The target is thioredoxin from Bacillaceae: MIEFSTLDEIEQVIHSQPLVLVYISRENCSVCHALLPQVECILEDFKEVTGIFLSADKLPEAASRFEVLTAPAVLLYADGKEKWRGARFIQQMELRHQLTQWTNALK

The starting antibody Fv, with its heavy chain (HC) and light chain (LC) each numbered sequentially: VH: EVQLQQSGAELVRAGSSVKMSCKASGYTFTLSFINWVKQRPGQGLEWIGYIFTGDGHAKYNEKFKGKTTLTVDKSSSTAYMQLRSLTSEDSAVYFCARWELGDPDSLYFYWGQGTTLTVSS VL: DISMTQGTSSLSARLGDRVTISCRASQDISGLLNWYQQKPDGTVSLLIYYASSLQSGVPSRFSGSGSGTDYSLTISTLEQEDIATYFCQQYFTVPLTFGGGTKLEIK

Computed backbone of the complex, before any changes:
Amino acid sequence: MIEFSTLDEIEQVIHSQPLVLVYISRENCSVCHALLPQVECILEDFKEVTGIFLSADKLPEAASRFEVLTAPAVLLYADGKEKWRGARFIQQMELRHQLTQWTNALK
Amino acid sequence: EVQLQQSGAELVRAGSSVKMSCKASGYTFTLSFINWVKQRPGQGLEWIGYIFTGDGHAKYNEKFKGKTTLTVDKSSSTAYMQLRSLTSEDSAVYFCARWELGDPDSLYFYWGQGTTLTVSS
Amino acid sequence: DISMTQGTSSLSARLGDRVTISCRASQDISGLLNWYQQKPDGTVSLLIYYASSLQSGVPSRFSGSGSGTDYSLTISTLEQEDIATYFCQQYFTVPLTFGGGTKLEIK
């Protein structure tokens, strides 16, 4: 996953790429650290999806911009619009289901 | 030990404004959501909004836009809520409540003791 | 906005009874639901977060369950100190919304 320095860069990617997954993390978050490698592994099967990593510690305004109330959060954008989000405890099968549906929908 | 200490009860006249405080202690005042909740006598809980201490950005329930202003002073670890153009419908107990963005140990969502506001006509 | 509906506004039970309080969201909230207890003196405290996780210091007689739109709080063996009003609350999206509350009384 790619890490950007500003929200403006992340917004540009969201609006310019057909499918974008945004992973919102924190440093003091054991659930965030446990989920991250699972999401990265899943994204290897969905190469048409652009993955963005961000840390609320480095970019705290992201929590307000994306209305994220707990971490970790995974947001899925299609054509610049949020289509799905998961938060806190995200099942791999649910994430794969969402990625499969949206990659198929854009074909 | 995390505590949210709210300012004391207020008796104010209709048409005036009031500013109440919520002081946090026992932790660093970091990536926290400080929420404000209204409870009228015999009624349920209404979410007014929150202020995120990470960037000072507030989000408001549409019902309370124009009525309320949320602010935070990071140096004193204190959040404030101002209510303007007070009417008798603003008479209520107002709670602040905090949670932190991240790992939800025992400090997930703490409530202050509440501030009673009485608006005289 | 997500409306939260609790099945009853009041409930009477005897000491030692098993008590269940229901909460329904108007849409899927992915388990992002808290349960609060408000004692008669007005004090509010968290009992359950993320639908089923017990807050530290809360007695094990309290439990939460549910997923999607349907959630419940259970007190396995009702005690005198459990006289309170119980609220569910979603934190999936803003505006944050509460159920109307269920006042629990001893018969």
């Amino acid at each position: 996953m790619i890490e950007f320095s500003t929200l403006d860069e992340i917004e540009q990617v969201i609006h310019s790429q057909p499918l974008v997954l945004v992973y919102i993390s924190r440093e003091n978050c054991s659930v965030c650290h446990a989920l991250l490698p699972q999401v990265e592994c899943i994204l290897e099967d969905f190469k048409e999806v652009t993955g963005i990593f961000l840390s609320a510690d480095k970019l705290p305004e992201a929590a307000s911009r994306f209305e994220v109330l707990t971490a970790p959060a995974v947001l899925l954008y299609a054509d610049g619009k949020e289509k799905w989000r998961g938060a806190r405890f995200i099942q791999q099968m649910e994430l794969r289901h969402q990625l499969t549906q949206w990659t198929n929908a854009l074909k | 030990e995390v505590q949210l200490q709210q300012s004391g009860a207020e008796l104010v006249r209709a048409g005036s404004s009031v500013k109440m405080s919520c002081k946090a202690s026992g932790y660093t005042f970091t990536l926290s959501f400080i929420n404000w909740v209204k409870q009228r006598p015999g009624q349920g809980l209404e979410w007014i909004g929150y202020i995120f201490t990470g960037d000072g950005h507030a989000k408001y329930n549409e019902k309370f836009k124009g009525k309320t202003t949320l602010t935070v002073d990071k140096s004193s670890s204190t959040a404030y809520m101002q209510l303007r153009s007070l009417t008798s419908e603003d008479s209520a107990v107002y709670f602040c409540a905090r949670w932190e963005l991240g790992d939800p140990d025992s400090l997930y969502f703490y409530w202050g003791q509440g501030t009673t506001l009485t608006v005289s006509s | 906005d997500i409306s939260m509906t609790q099945g009853t506004s009041s409930l009477s039970a005897r000491l030692g009874d098993r008590v269940t309080i229901s909460c329904r969201a108007s849409q899927d909230i992915s388990g992002l639901l808290n349960w609060y207890q408000q004692k008669p003196d007005g004090t509010v405290s968290l009992l359950i977060y993320y639908a089923s996780s017990l807050q530290s210091g809360v007695p094990s007689r309290f439990s939460g369950s549910g997923s999607g739109t349907d959630y419940s709080l259970t007190i396995s063996t009702l005690e005198q100190e459990d006289i309170a009003t119980y609220f569910c609350q979603q934190y999936f999206t803003v505006p944050l919304t509460f159920g109307g509350g269920t006042k629990l009384e001893i018969k």

All structures and binding outcomes here come from prediction, and none is measured.

## Candidate 1: HC F52M/D55F

The starting design is the first reference. In its CDR-H2, HC Phe52 rests on target Pro60 and Ala63, while HC Asp55 lies against target Glu61 and hydrogen-bonds to target Ser64. Relative to the reference, HC F52M/D55F greatly weakens the predicted association. No reliable pose emerges. Losing the ring at position 52, the hydrogen bond at 55, or both could be responsible.

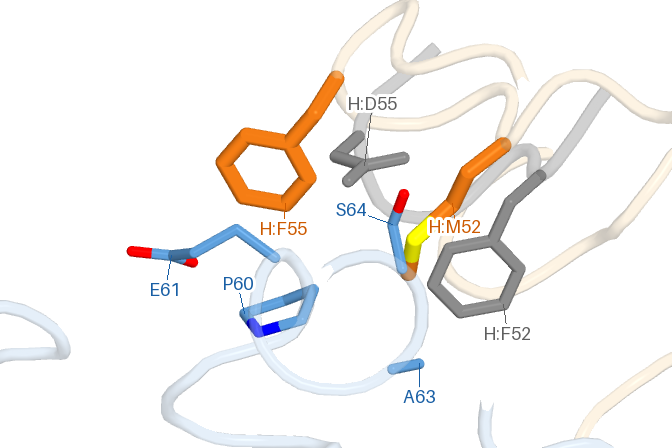
HC F52M/D55F beside target Pro60, Glu61, Ala63 and Ser64, with old side chains gray, new ones orange and target residues blue. Throughout, dashed lines are the polar contacts of just the one model drawn; some don't hold up in repeat predictions, and the text doesn't count them.

## Candidate 2: HC G102E

HC G102E adds an acidic side chain to CDR-H3, where the glycine grazes target Arg26, Cys29, Thr70 and Ala71. The mutation makes for a worse predicted binder and is dropped. The complex cannot be modelled with confidence, so size, charge and lost backbone freedom all remain possible causes.

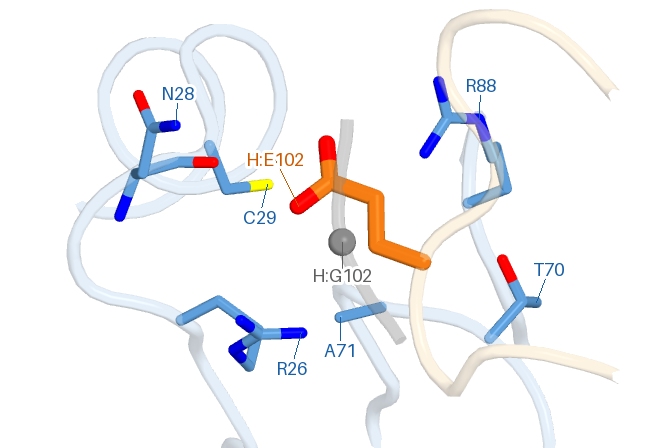
HC G102E with target Arg26, Asn28, Cys29, Thr70, Ala71 and Arg88.

## Candidate 3: HC G102S

HC G102S puts a small, neutral residue at the same spot near target Arg26, Cys29, Thr70 and Ala71. The binder is now expected to bind far less readily, and again has no dependable pose. Since even serine is costly, the loop probably needs glycine's minimal size or its unusual backbone angles.

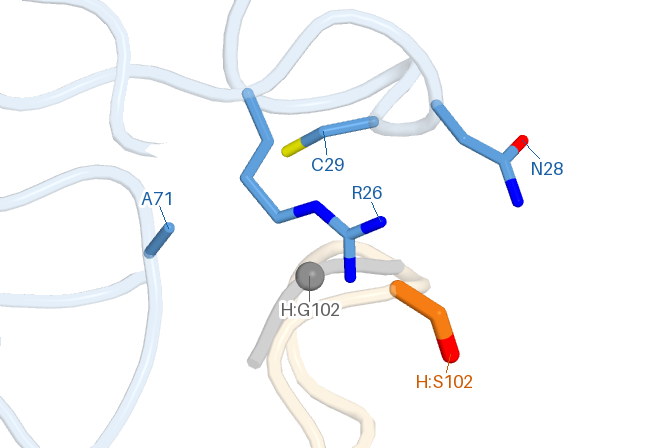
HC G102S, laid onto the earlier design's pose, with target Arg26, Asn28, Cys29 and Ala71.

## Candidate 4: HC F33V/G54A

HC Phe33 in CDR-H1 sits against target Leu69, and HC Gly54 in CDR-H2 just reaches target Pro60. Introduced into the reference, HC F33V/G54A produces essentially no net change in predicted binding and is not kept. HC Val33 still meets target Leu69, and HC Ala54 settles onto target Pro60. HC Phe52 trades target Pro60 for Ser64, which HC His57 releases. Contacts seem to be redistributed without overall benefit.

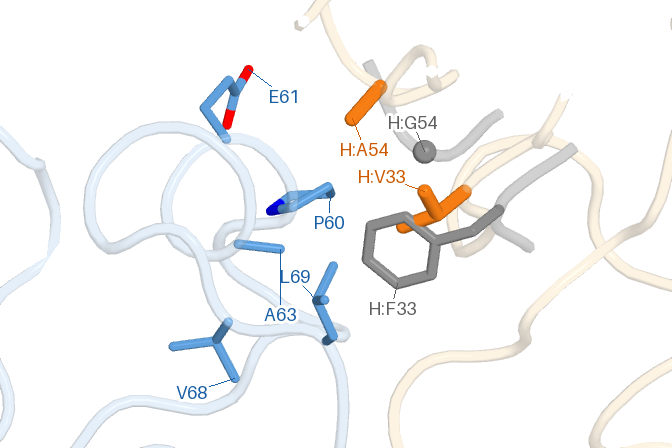
HC F33V/G54A with target Pro60, Glu61, Ala63, Val68 and Leu69.

## Candidate 5: HC G54V, LC Y50M

HC G54V enlarges the glycine beside target Pro60, and LC Y50M replaces a CDR-L2 ring lying against target Arg88 and Phe89. Predicted binding comes out about level with the reference, which stays. HC Val54 presses on target Pro60, while LC Met50 only brushes target Arg88. A gain at one site may offset a loss at the other, or both mutations may matter little.

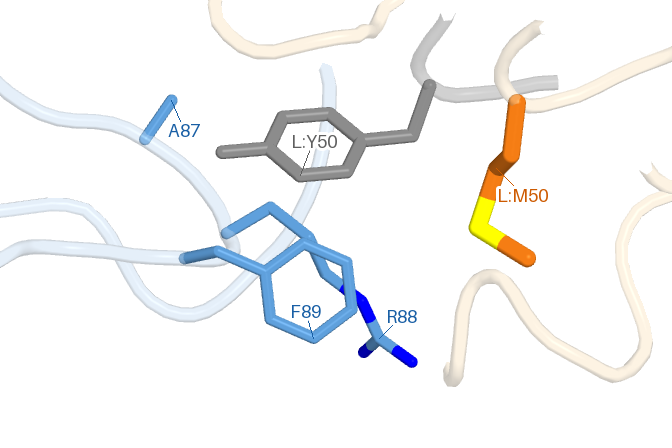
LC Y50M with target Ala87, Arg88 and Phe89.

## Candidate 6: HC D55N, LC F92Y

HC D55N neutralizes the aspartate that engages target Glu61 and Ser64. LC F92Y adds a hydroxyl to the CDR-L3 ring resting on target Arg85. Together they sharply weaken the modelled association, and no trustworthy pose is available to explain why. HC Asp55 is also lost in candidate 1, which suggests that it matters, but neither candidate isolates it.

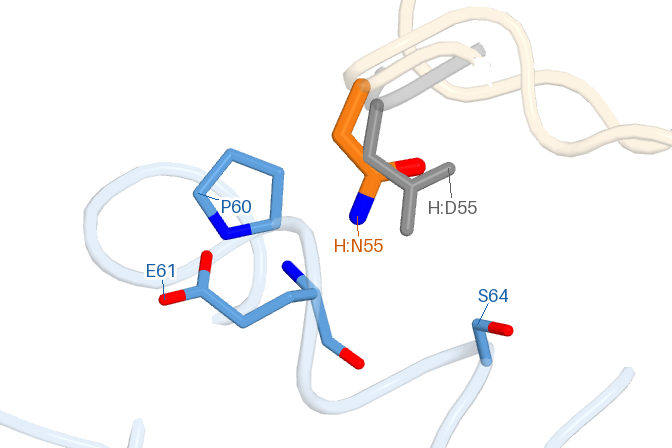
HC D55N with target Pro60, Glu61 and Ser64.

## Candidate 7: LC V94T

LC V94T swaps a methyl group for a hydroxyl in CDR-L3, where the valine abuts target Glu67. This single mutation makes for a much better predicted binder, which becomes the reference. LC Thr94 makes only glancing contact with target Glu67 and Leu69, so the contacts do not explain the size of the gain. A polar group may simply be easier to accommodate beside a carboxylate that prefers to stay hydrated.

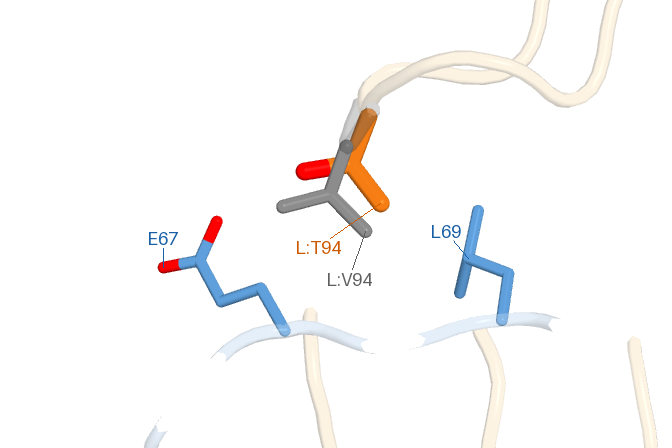
LC V94T with target Glu67 and Leu69.

## Candidate 8: HC L31A, LC Y91N

HC Leu31 in CDR-H1 nestles against target Arg26, Ala56 and Asp57, and LC Tyr91 in CDR-L3 leans on target Thr70. With HC L31A and LC Y91N, the binder is predicted to bind less readily than the reference. HC Ala31 makes no lasting contact, and LC Asn91 merely skims target Leu69. HC Phe33 and HC Tyr50 also lose their hold on that leucine. Shrinking both side chains probably removes useful packing, though their shares cannot be separated.

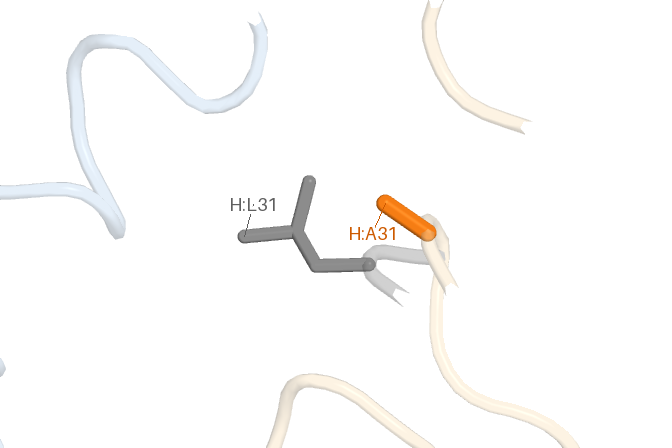
HC L31A, with the old binder laid onto the new pose and no target residue close enough to draw.

## Candidate 9: HC L101Y, LC L32W

HC Leu101 in CDR-H3 fits against target Val68, Thr70 and Ala71, and its backbone hydrogen-bonds to target Arg26. LC Leu32 in CDR-L1 lightly contacts target Thr70, Ala87 and Arg88. Introducing HC L101Y and LC L32W produces a large loss in predicted binding. The pose is uncertain, but one or both aromatic rings may be too bulky for the space a leucine occupies.

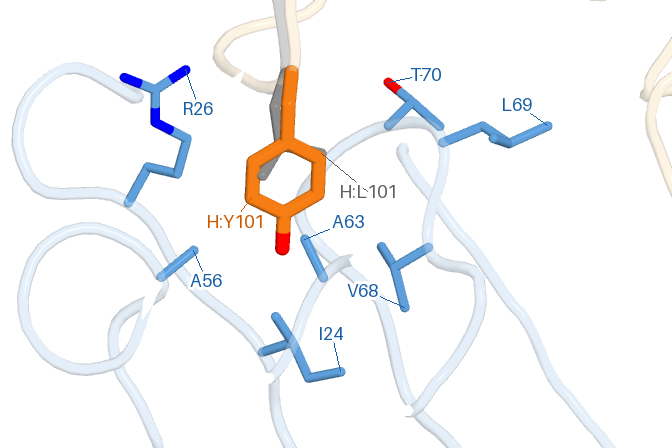
HC L101Y with target Ile24, Arg26, Ala56, Ala63, Val68, Leu69 and Thr70.

## Candidate 10: HC L107G, LC S30Q

HC L107G in CDR-H3 and LC S30Q in CDR-L1 replace residues with no consistent target contact. The computed result is a gain in binding over the reference, and both are carried forward. LC Gln30 hydrogen-bonds to the backbone of target Arg85 and Ala87, while HC Gly107 stays out of contact. Glutamine's longer reach to this strand is a plausible cause, although an effect of the glycine on loop shape cannot be excluded.

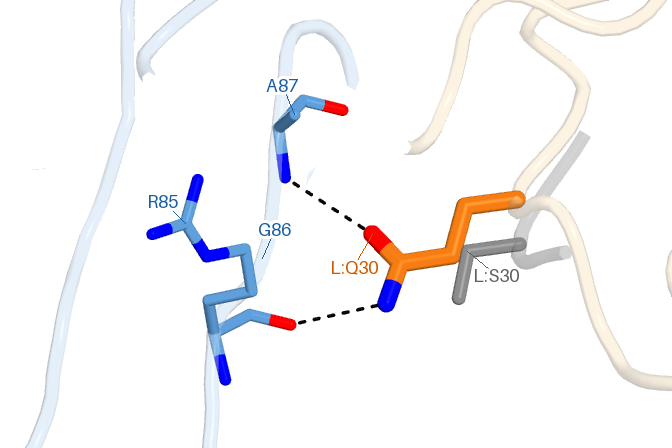
LC S30Q with target Arg85, Gly86 and Ala87.

## Candidate 11: HC G54A/G102S

In the new reference, HC Gly54 grazes target Pro60, and HC Gly102 lies just within reach of target Thr70, Ala71 and Arg88. HC G54A/G102S greatly weakens the predicted association. HC Ala54 meets target Pro60, but HC Ser102 makes only faint contacts, and HC Leu31 shifts from target Ala56 and Asp57 to Pro60. The serine is the likelier cause, being harmful alone in candidate 3, whereas the alanine is tolerated in candidate 4.

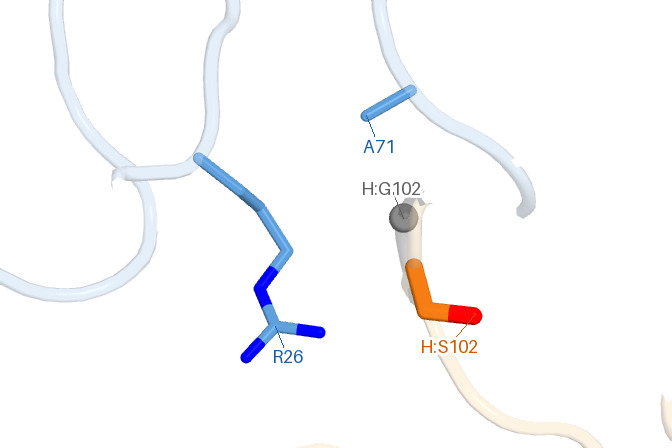
HC G102S with target Arg26 and Ala71.

## Candidate 12: HC W99Y/G102R

HC Trp99 in CDR-H3 donates a hydrogen bond to the backbone of target Leu69, and HC Gly102 skirts target Thr70, Ala71 and Arg88. HC W99Y/G102R makes for a far worse predicted binder. HC Tyr99 contacts target Leu69 without that bond. HC Arg102 hardly reaches target Arg26, and the salt bridge from HC Glu100 to that arginine disappears. Placing a bulky cation near another cation may disturb the loop, and the missing hydrogen bond could add to the cost.

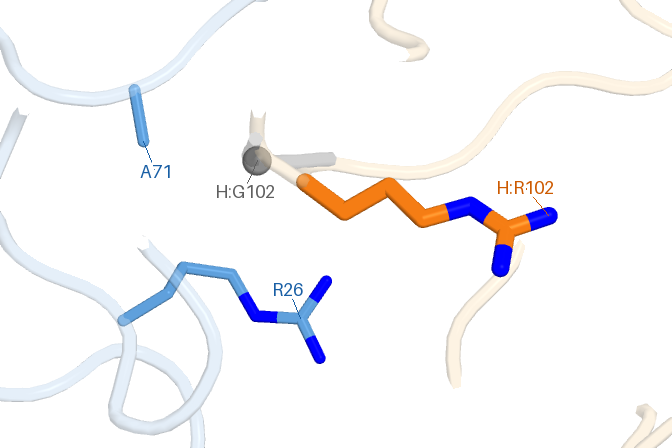
HC G102R with target Arg26 and Ala71.

## Candidate 13: HC F52I

HC F52I exchanges the ring on target Pro60 and Ala63 for a branched aliphatic side chain. The binder is now expected to bind much less readily. HC Ile52 contacts target Ala63 and Ser64 but leaves Pro60, and HC Asp55 loses its packing with target Glu61. Together with candidate 1, this suggests that hydrophobicity alone is insufficient and that this helix suits a broad, flat ring.

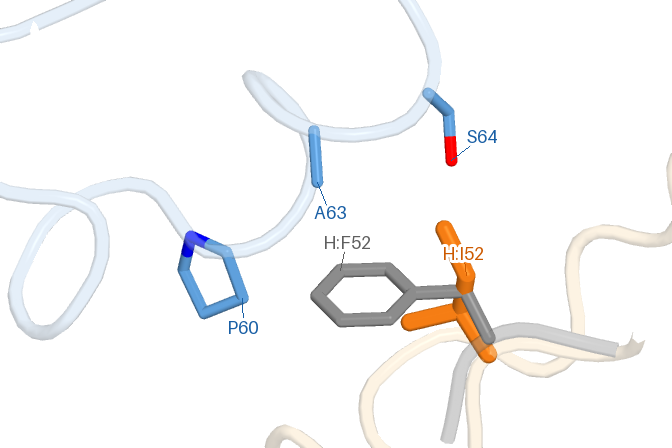
HC F52I with target Pro60, Ala63 and Ser64.

## Candidate 14: HC E100L, LC L32S

HC Glu100 in CDR-H3 lies along target Arg26 and forms a salt bridge with it, while LC Leu32 rests on target Thr70. Introduced into the reference, HC E100L and LC L32S produce a steep loss in modelled binding. HC Leu100 only brushes target Arg26, and LC Ser32 scarcely reaches target Ala87. The broken charge pair is a likely contributor, but the lost light-chain packing may matter too.

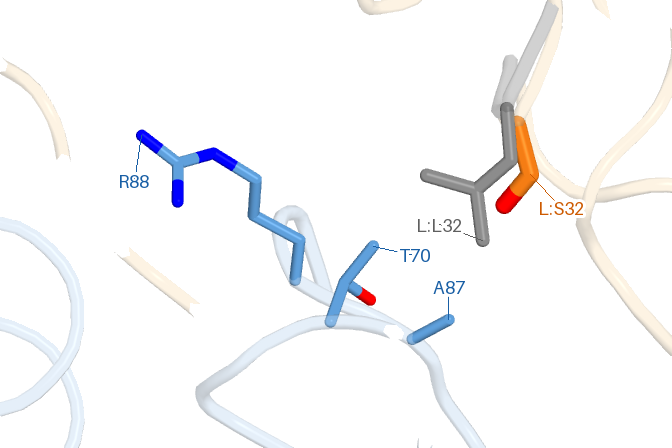
LC L32S with target Thr70, Ala87 and Arg88.

## Candidate 15: HC L31E, LC Y91F

HC L31E places a charge where leucine meets target Arg26, Ala56 and Asp57. LC Y91F removes the hydroxyl from a tyrosine that now just grazes target Leu69. Predicted binding shows a large loss relative to the reference. HC Glu31 gains a salt bridge to target Arg26 but gives up the leucine's packing, and LC Phe91 leans on target Thr70. The bridge may not repay that lost packing, especially with acidic target Asp57 nearby, though neither mutation is tested alone.

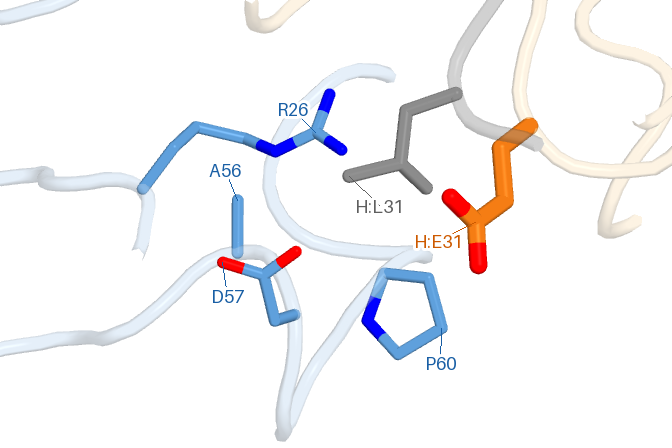
HC L31E with target Arg26, Ala56, Asp57 and Pro60.

## Candidate 16: HC S106D, LC Y91W

HC Ser106 in CDR-H3 has no stable target contact, and LC Tyr91 has only a marginal one with target Leu69. HC S106D with LC Y91W strengthens the predicted association, and this candidate becomes the reference. LC Trp91 spans target Leu69 and Thr70. HC Leu101 also picks up target Leu69, and LC Leu32 and LC Phe92 close onto target Ala87. The larger ring plausibly fills spare room. HC Asp106 remains out of contact, although it could help indirectly.

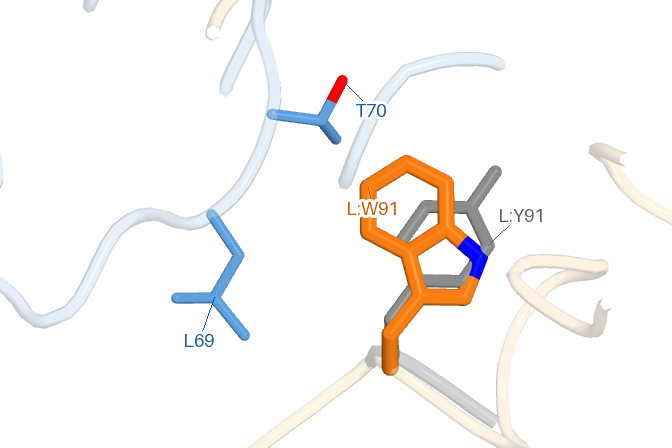
LC Y91W with target Leu69 and Thr70.

## Candidate 17: HC G102Q, LC Y50Q

HC Gly102 is loosely surrounded by target Arg26, Asn28, Cys29, Thr70, Ala71 and Arg88. LC Tyr50 hydrogen-bonds to target Thr70 and lies against target Arg88 and Phe89. HC G102Q with LC Y50Q makes for a much worse predicted binder. HC Gln102 gains a hydrogen bond to target Arg26. LC Gln50 keeps the tyrosine's packing partners but loses its hydrogen bond, and LC Leu32 and LC Phe92 leave target Ala87. The result fits a need for glycine at HC 102, though losing the tyrosine may contribute.

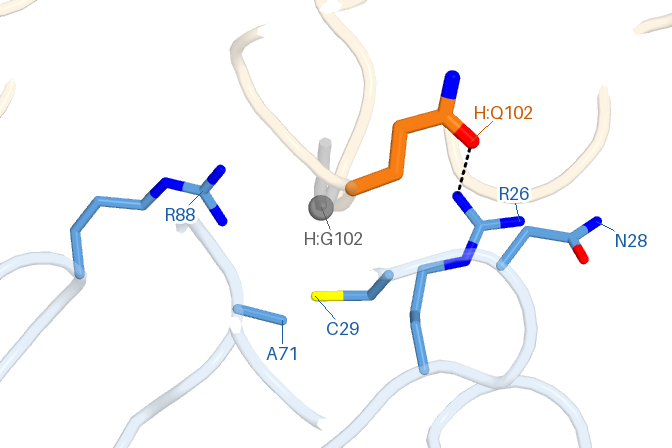
HC G102Q with target Arg26, Asn28, Cys29, Ala71 and Arg88.

## The final design

Candidate 16 is the best overall and is predicted to bind far better than the start. It carries HC S106D/L107G and LC S30Q/Y91W/V94T.

Its sequence is: VH: EVQLQQSGAELVRAGSSVKMSCKASGYTFTLSFINWVKQRPGQGLEWIGYIFTGDGHAKYNEKFKGKTTLTVDKSSSTAYMQLRSLTSEDSAVYFCARWELGDPDDGYFYWGQGTTLTVSS VL: DISMTQGTSSLSARLGDRVTISCRASQDIQGLLNWYQQKPDGTVSLLIYYASSLQSGVPSRFSGSGSGTDYSLTISTLEQEDIATYFCQQWFTTPLTFGGGTKLEIK

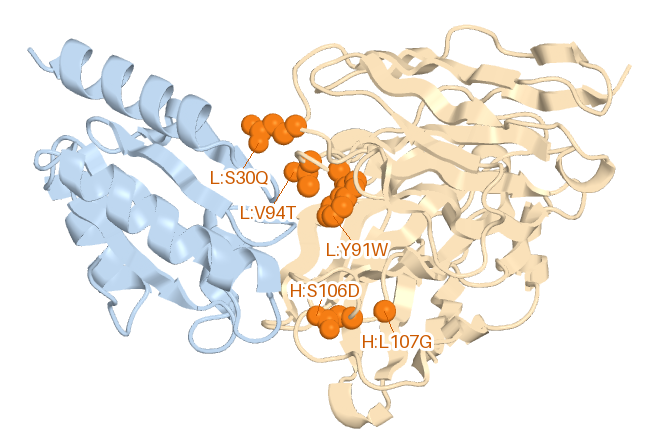
The whole final complex, with the target pale blue, the binder pale orange and side chains that differ from the start as orange spheres.

## What this target wants from a binder

The predictions favor large hydrophobic side chains around target Leu69 and Thr70, supplied by HC Trp99, HC Leu101 and LC Trp91. Around target Arg26, they favor an acid at HC 100 and a leucine at HC 31. The target helix bearing Pro60 and Ser64 is best served by an aromatic ring at HC 52, probably with aspartate at HC 55. HC Asp103 bonds to target Asn28 and Ser30, and HC Lys59 pairs with target Glu67, but neither is varied.

On the light chain, the clearest preference is threonine over valine at LC 94. Glutamine at LC 30, which reaches the target's strand backbone, and tryptophan at LC 91 also appear favored, though each arrives with a CDR-H3 mutation.

The predictions argue most consistently against any side chain at HC 102, and also against an aliphatic residue at HC 52. Paired mutations give more tentative warnings against shrinking or charging HC Leu31, removing the acids at HC 55 and HC 100, and putting bulky aromatics at HC 101 and LC 32.